Student: The target is an N-acetyltransferase from Nocardioides: MDVTVQENAAAHRYEAVDETGAVAGFVEFVDHRGTRLLFHTEVDDAYEGQGVGGALARQVLDQALAAGLDVRVTCPFLTSWIGRHPEYADKVTLG

The starting nanobody, numbered sequentially, is: QVQLQESGGGLVQPGGSLRLSCAASGTDIEYDLLGWYRQAPGKERELVASIFDDDGTNYAESVEGRFTISRDNVKNTLYLQMNSLKPEDTAMYYCRDLDTLSWGQGTQVTVSS

Modelled complex:
Amino acid sequence: MDVTVQENAAAHRYEAVDETGAVAGFVEFVDHRGTRLLFHTEVDDAYEGQGVGGALARQVLDQALAAGLDVRVTCPFLTSWIGRHPEYADKVTLG
Amino acid sequence: QVQLQESGGGLVQPGGSLRLSCAASGTDIEYDLLGWYRQAPGKERELVASIFDDDGTNYAESVEGRFTISRDNVKNTLYLQMNSLKPEDTAMYYCRDLDTLSWGQGTQVTVSS
């Protein structure tokens, strides 16, 4: 399943959107003094096992870092995912 | 169990003011990240204001300068003071504790002449 992550600024979340435009999952954030805190992640049950979570995690982190944001992660999903992808561990704050 | 209960919504004319309250139980809000969201008919829910444990605040551009988020740690209550209200502010307003992910049930604000 191919998804593209888009920022929904009004809702303060990143959305993984499939080829039909449906939201397959999201990461919620709040901003504080130049830090973007990623605090909650959901993947729709209908998309489980299709790689949506990994695509969401990678694209969200890449987009936030490319935007020059100081990234902090407290959500359990991204924390676990970053533990398995150490190339991001030095680029974000965990906890 | 965390519970959040909003109150203070109602019908108001453009230019008017309302103060929303969100009474919390099951958690002490003093140390939590908190926010107010709103959802207008036919639109997605949006974050309007947030307050951090250091009392730093952030606001959506559409409400900056008109809305003020605050909390009373003694009463364990979150507030949203809404001034200079516009018809575009018509929505169901929800408080949320961003650490526990708990939502309130919502209070309706309607701005109409």

Tutor: Every structure and change in binding here is computed, with no measurement to confirm it.

Student: The first trial changes binder Phe52 to Ile, Asp54 to Glu and Arg96 to Ser. Phe52 rests on target Val30, Asp31 and His32, Asp54 bonds to target His32 and Arg33, and Arg96 pairs with target Glu28 and touches Phe39. Does this favour binding or disfavour it?

Tutor: It strongly disfavours it in the prediction, and no reliable pose emerges. Losing an aromatic ring and a positive charge could both matter, but their effects can't be separated.

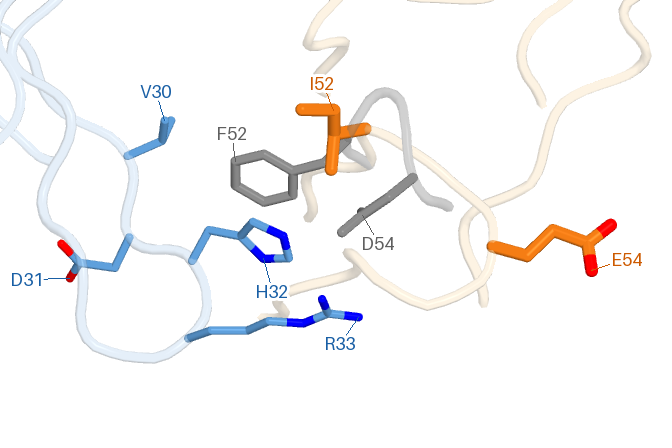
Phe52 to Ile and Asp54 to Glu overlaid near target Val30 through Arg33, with old side chains gray, new ones orange and target residues blue. Only one of the repeated predictions is pictured each time, with dashes for its possible hydrogen bonds; only those that persist from model to model count as bonds in the text.

Student: At those same positions, would you expect Phe52 to Gly, Asp54 to Ile and Arg96 to Tyr to loosen the binder's hold?

Tutor: Yes, the predicted hold loosens greatly, leaving the placement uncertain. Neutral replacements cannot keep the salt bridges to target Arg33 and Glu28, which probably contributes.

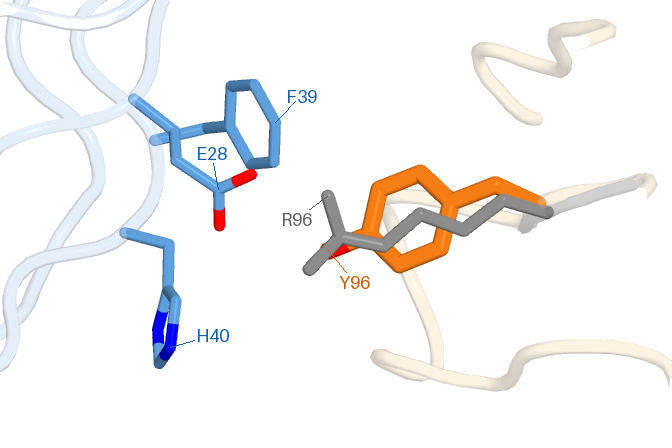
Arg96 to Tyr overlaid near target Glu28, Phe39 and His40.

Student: Binder Asn58 hydrogen-bonds to target Asp31's backbone, while Leu98, like Arg96, touches target Phe39. Asn58 to Val, Arg96 to His and Leu98 to Phe: keep or toss?

Tutor: Toss; predicted binding is far worse, with no dependable pose. Valine's side chain cannot hydrogen-bond, and histidine is probably too short and weakly charged for target Glu28.

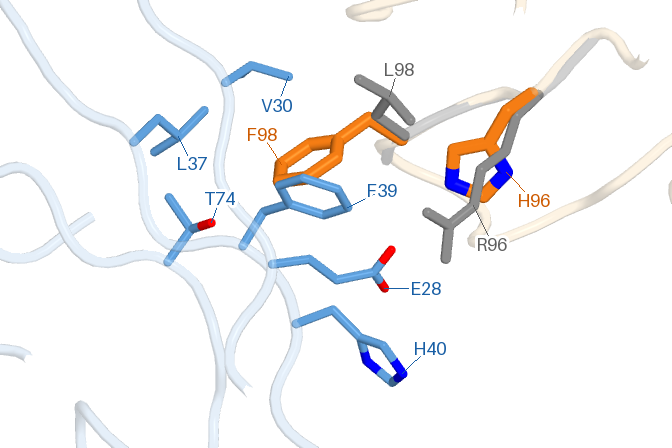
Leu98 to Phe and Arg96 to His overlaid near target Glu28 and Phe39.

Student: Which way does affinity move with Asp32 to Glu and Leu33 to Val? Binder Asp32 has no lasting contact, and Leu33 grazes target Leu37.

Tutor: Upward, by prediction, so this becomes the incumbent, the design to build on. Binder Val33 and Phe52 now pack against target Leu37, and Asp53 pairs with target Arg72. Binder Glu44 and Glu46 lose contacts, including Glu44's unfavourable approach to target Glu15. Glu32 stays unengaged, so perhaps the smaller valine lets the binder settle differently.

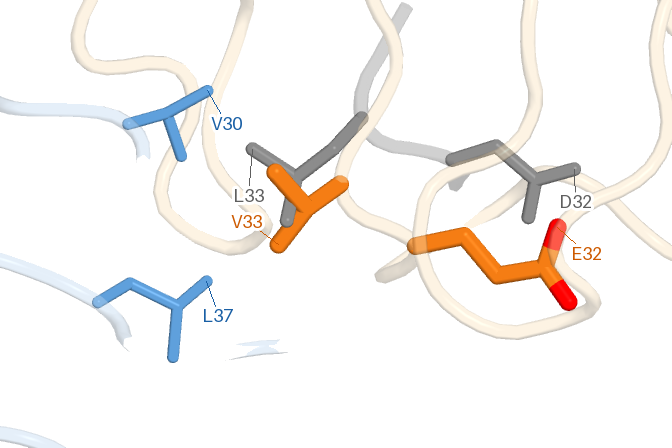
Leu33 to Val and Asp32 to Glu with target Val30 and Leu37.

Student: I'm thinking about Ser50 to Tyr, Arg96 to Lys and Leu98 to Phe. Ser50 skims target Val30 and Asp31, Arg96 pairs with target Glu28, and Leu98 meets target Val30 and Phe39. Worth it?

Tutor: Probably not; binding is predicted to fall. Tyr50 and Phe98 gain hydrogen bonds to target Asp31 and Thr74, but Lys96 loses the Glu28 salt bridge. That suggests arginine's reach and shape matter beyond its charge.

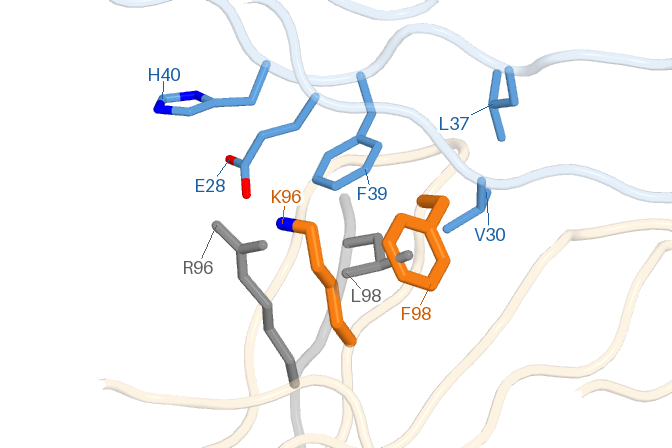
Leu98 to Phe and Arg96 to Lys with target Glu28, Val30 and Phe39.

Student: Do Ser50 to Asn, Asp53 to Ala and Leu98 to Pro favour binding? Asp53 pairs with target Arg72, and the others sit as before.

Tutor: They heavily disfavour predicted binding, and no clear pose remains. Alanine gives up the charge, and proline may distort the loop facing target Phe39.

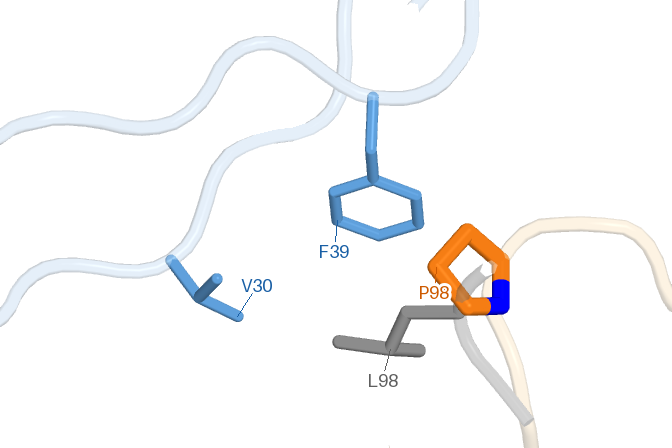
Leu98 to Pro overlaid near target Val30 and Phe39.

Student: Would you expect Asp53 to Tyr, Gly56 to Arg and Arg96 to Phe to loosen the hold? Gly56 brushes target His32, and the others form salt bridges.

Tutor: Yes, the modelled hold is much looser and the pose unresolved. Removing the partners of target Arg72 and Glu28 is a plausible cause.

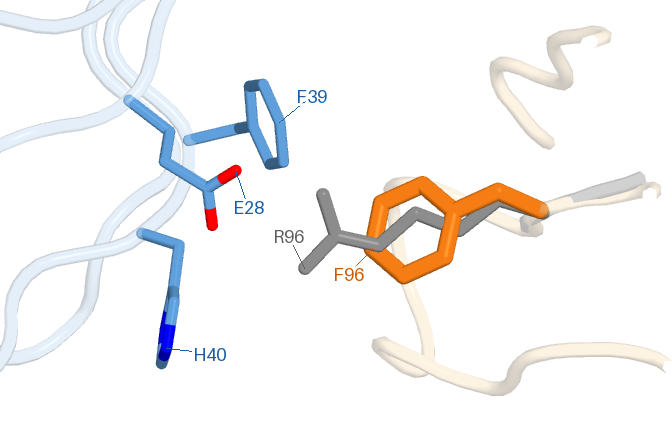
Arg96 to Phe overlaid near target Glu28, Phe39 and His40.

Student: Binder Phe52 covers target Val30, Asp31, His32 and Leu37, with Asp53 and Gly56 as before. Phe52 to Lys, Asp53 to Tyr and Gly56 to Thr: keep or toss?

Tutor: Toss; computed binding drops steeply, without a trustworthy pose. Lysine probably suits that partly hydrophobic patch poorly.

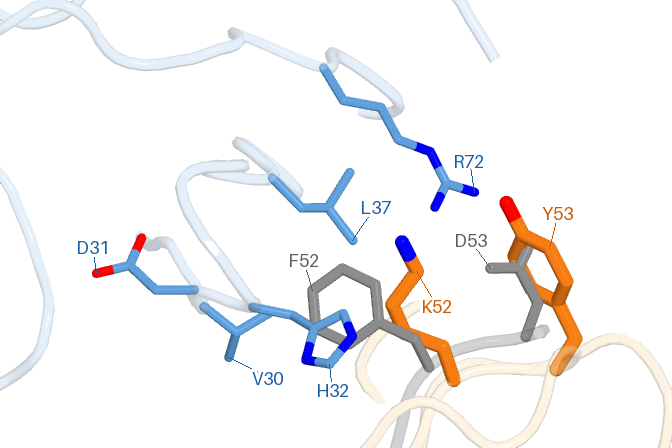
Phe52 to Lys and Asp53 to Tyr overlaid near target Val30, Leu37 and Arg72.

Student: Where does affinity go with Gly56 to His, Thr57 to Ser and Leu101 to Lys? Gly56 borders target His32, Thr57's backbone bonds to it, and Leu101 lies against target Phe39 and His40.

Tutor: Far downward, the prediction says. No pose is reliable enough to show why, though lysine may spoil the packing against those rings.

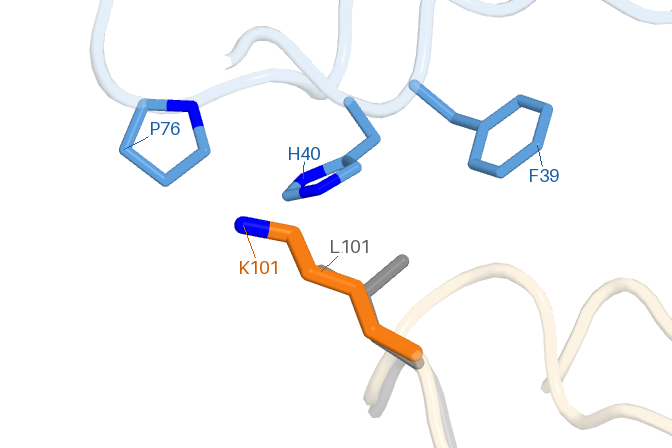
Leu101 to Lys overlaid near target Phe39, His40 and Pro76.

Student: What about Ile29 to His, Glu30 to Ala and Asp99 to Ile? None of the originals touches the target consistently. Worth it?

Tutor: Probably, yes. A gain is predicted, making this the incumbent. Ile99 only grazes target Leu37, Arg72 and Thr74, and His29 and Ala30 stay unengaged. Elsewhere, binder Glu32 pairs with target Arg72 and binder Tyr37 hydrogen-bonds to target Glu28, though some packing, including Val33's, is lost. The benefit may be indirect.

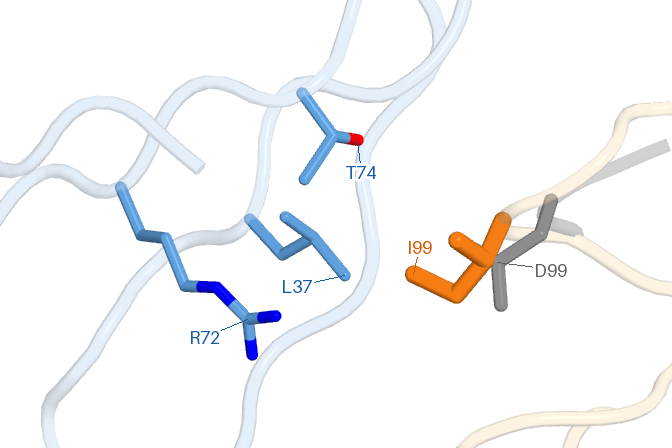
Asp99 to Ile with target Leu37, Arg72 and Thr74.

Student: Do Tyr31 to Pro, Asp55 to Gly and Gly56 to Val favour binding or disfavour it? Only Gly56 reaches the target, faintly, at His32.

Tutor: They favour it in the prediction and join the incumbent. Val56 packs against target His32 and Arg33, Phe52 regains target Asp31, and Asn58 hydrogen-bonds to target His12. Valine plausibly fills space glycine leaves empty, although Pro31 and Gly55 could help by reshaping loops.

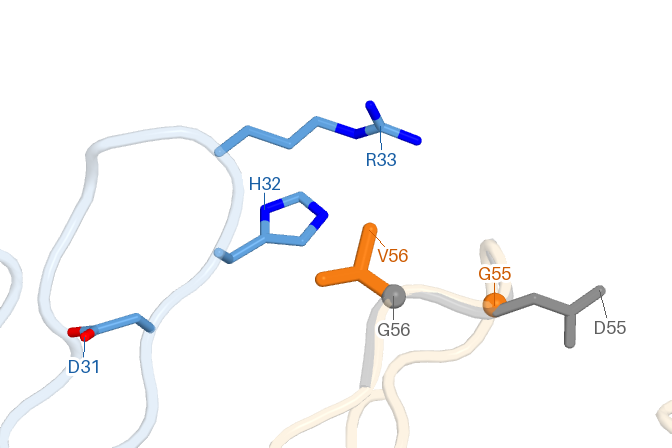
Gly56 to Val and Asp55 to Gly with target Asp31, His32 and Arg33.

Student: Would Val56 to Arg and Arg96 to Tyr loosen the hold? Val56 has that packing, and Arg96 still pairs with target Glu28.

Tutor: Yes, it is expected to loosen greatly, with no settled pose. Tyrosine forfeits the salt bridge, and Arg56 might repel target Arg33.

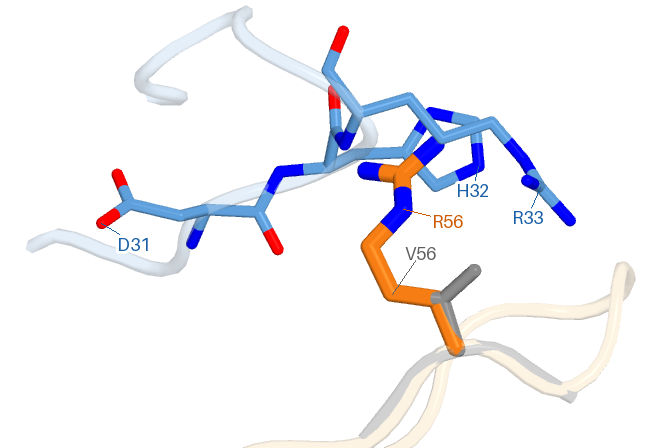
Val56 to Arg overlaid near target Asp31, His32 and Arg33.

Student: Binder Val33 lightly touches target Val30 and Leu37, where Phe52 packs. Val33 to Glu, Phe52 to Asn and, beside target Phe39, Leu98 to Tyr: keep or toss?

Tutor: Toss; predicted binding worsens sharply, and the placement is doubtful. These more polar side chains probably match that hydrophobic surface badly.

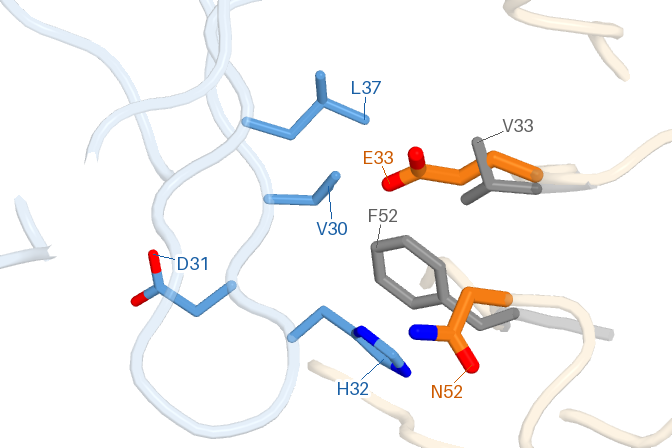
Phe52 to Asn and Val33 to Glu overlaid near target Val30 and Leu37.

Student: Which way does affinity move with Ser50 to Asp, Phe52 to Leu and Arg96 to Leu? Ser50 skims target Val30, and the others retain their contacts.

Tutor: Steeply downward, as computed, with no credible pose. Adding negative charge while removing positive charge may be costly near target Glu28 and Asp31.

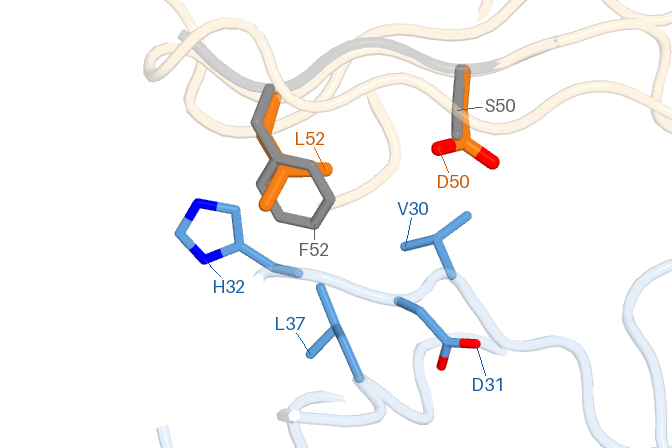
Phe52 to Leu and Ser50 to Asp overlaid near target Val30, Asp31 and Leu37.

Student: Consider Asn58 to Lys, Leu98 to Trp and Ile99 to Thr. Asn58 bonds to target His12 and Asp31, Leu98 meets target Phe39, and Ile99 makes only glancing contact. Worth it?

Tutor: Probably not; a large fall is predicted, and the pose changes. Lys58 reaches target Ala11 and Glu28, Trp98 meets target Leu37 and Phe39, and Thr99 touches target His32. These apparently fail to replace the earlier arrangement.

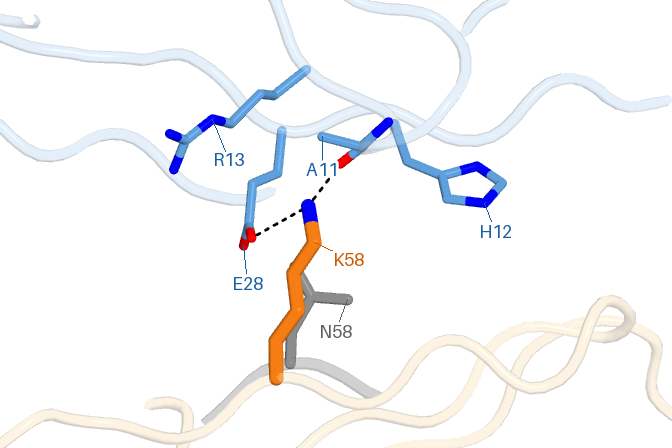
Asn58 to Lys near target Ala11, His12 and Glu28, with the old binder laid onto the new pose.

Student: Do Asn58 to Gly, Tyr59 to Phe and Leu98 to Phe favour binding? Tyr59 brushes target His12, and the others start as before.

Tutor: They strongly disfavour modelled binding. Phe59 still brushes His12 and Phe98 adds target Val30, but Gly58 disengages and binder Glu61 loses its backbone bond to target Ala10. Losing asparagine's hydrogen bonds is a likely cause.

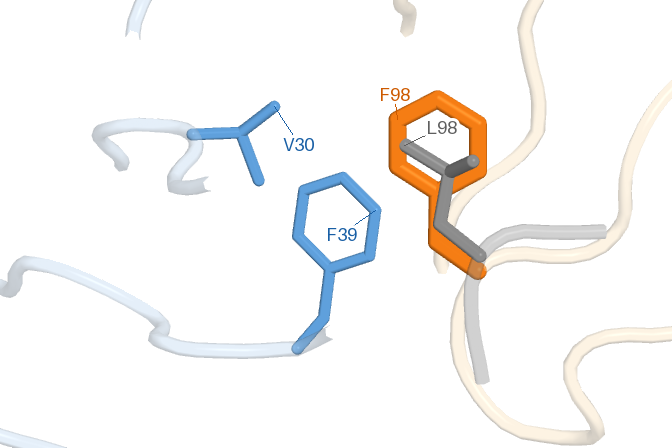
Leu98 to Phe with target Val30 and Phe39.

Student: Would you expect Val33 to Thr, Leu98 to Phe and Ile99 to Tyr to loosen the hold? Of these, only Leu98 packs closely, against target Phe39.

Tutor: Yes, it loosens in the prediction. Thr33 stays marginal, Phe98 meets target Val30 and Phe39, and Tyr99 rests on target Thr74. The contacts don't explain the decline.

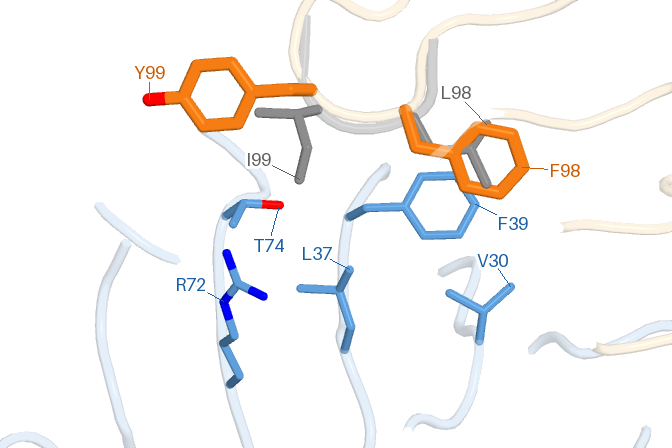
Leu98 to Phe and Ile99 to Tyr with target Val30, Phe39 and Thr74.

Student: Ser50 to Arg, Asn58 to Asp and Leu98 to Ala, at positions facing target Val30, His12 and Phe39 respectively: keep or toss?

Tutor: Toss; predicted binding is far poorer, with no convincing pose. Arginine may crowd the interface, aspartate may repel target Asp31, and alanine offers less packing.

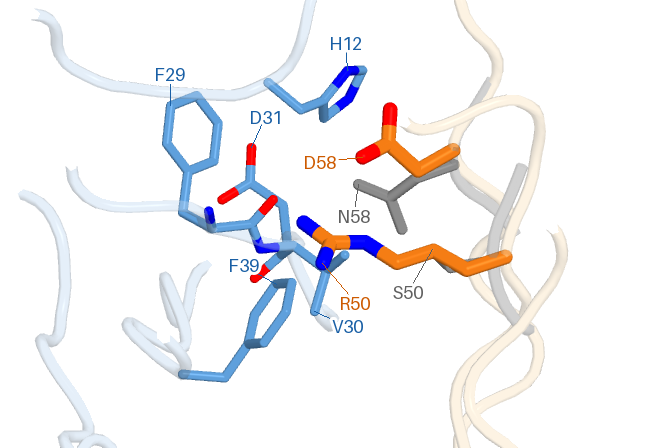
Asn58 to Asp and Ser50 to Arg overlaid near target His12, Val30 and Asp31.

Student: Which design comes out best?

Tutor: The incumbent carrying Ile29 to His, Glu30 to Ala, Tyr31 to Pro, Asp32 to Glu, Leu33 to Val, Asp55 to Gly, Gly56 to Val and Asp99 to Ile. It is predicted to bind far better than the start, with a confidently modelled interface: QVQLQESGGGLVQPGGSLRLSCAASGTDHAPEVLGWYRQAPGKERELVASIFDDGVTNYAESVEGRFTISRDNVKNTLYLQMNSLKPEDTAMYYCRDLITLSWGQGTQVTVSS

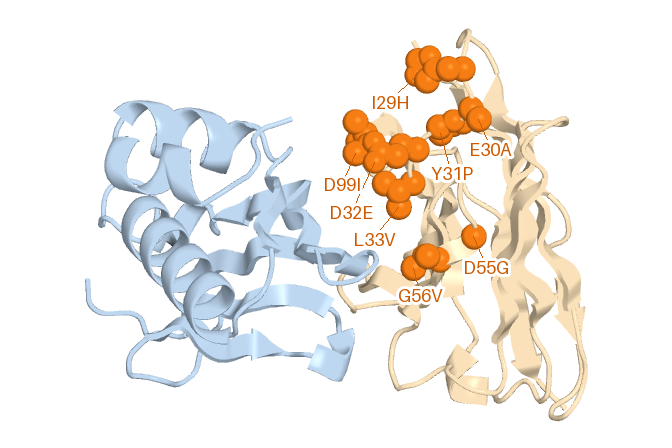
The final complex, with the target pale blue, the binder pale orange and side chains that differ from the start as orange spheres.

Student: What does this target want from a binder?

Tutor: The predictions favour complementary charges: binder Arg96 for target Glu28, and binder Asp54 and Glu32 for target Arg33 and Arg72. They also favour hydrogen bonds from binder Asn58 to target His12 and Asp31, and from binder Tyr37 to target Glu28.

For packing, they favour aromatic Phe52 over the target's Val30 to His32 stretch and Leu37, compact Val56 against target His32 and Arg33, and Leu98 and Leu101 on target Phe39.

They argue against replacing binder Phe52, Asn58, Arg96 or Leu98, even with similar side chains, and against adding charge at hydrophobic contacts. Since substitutions always come in groups, individual blame remains an inference. The predicted gains come from changing loosely engaged loop positions while preserving that core.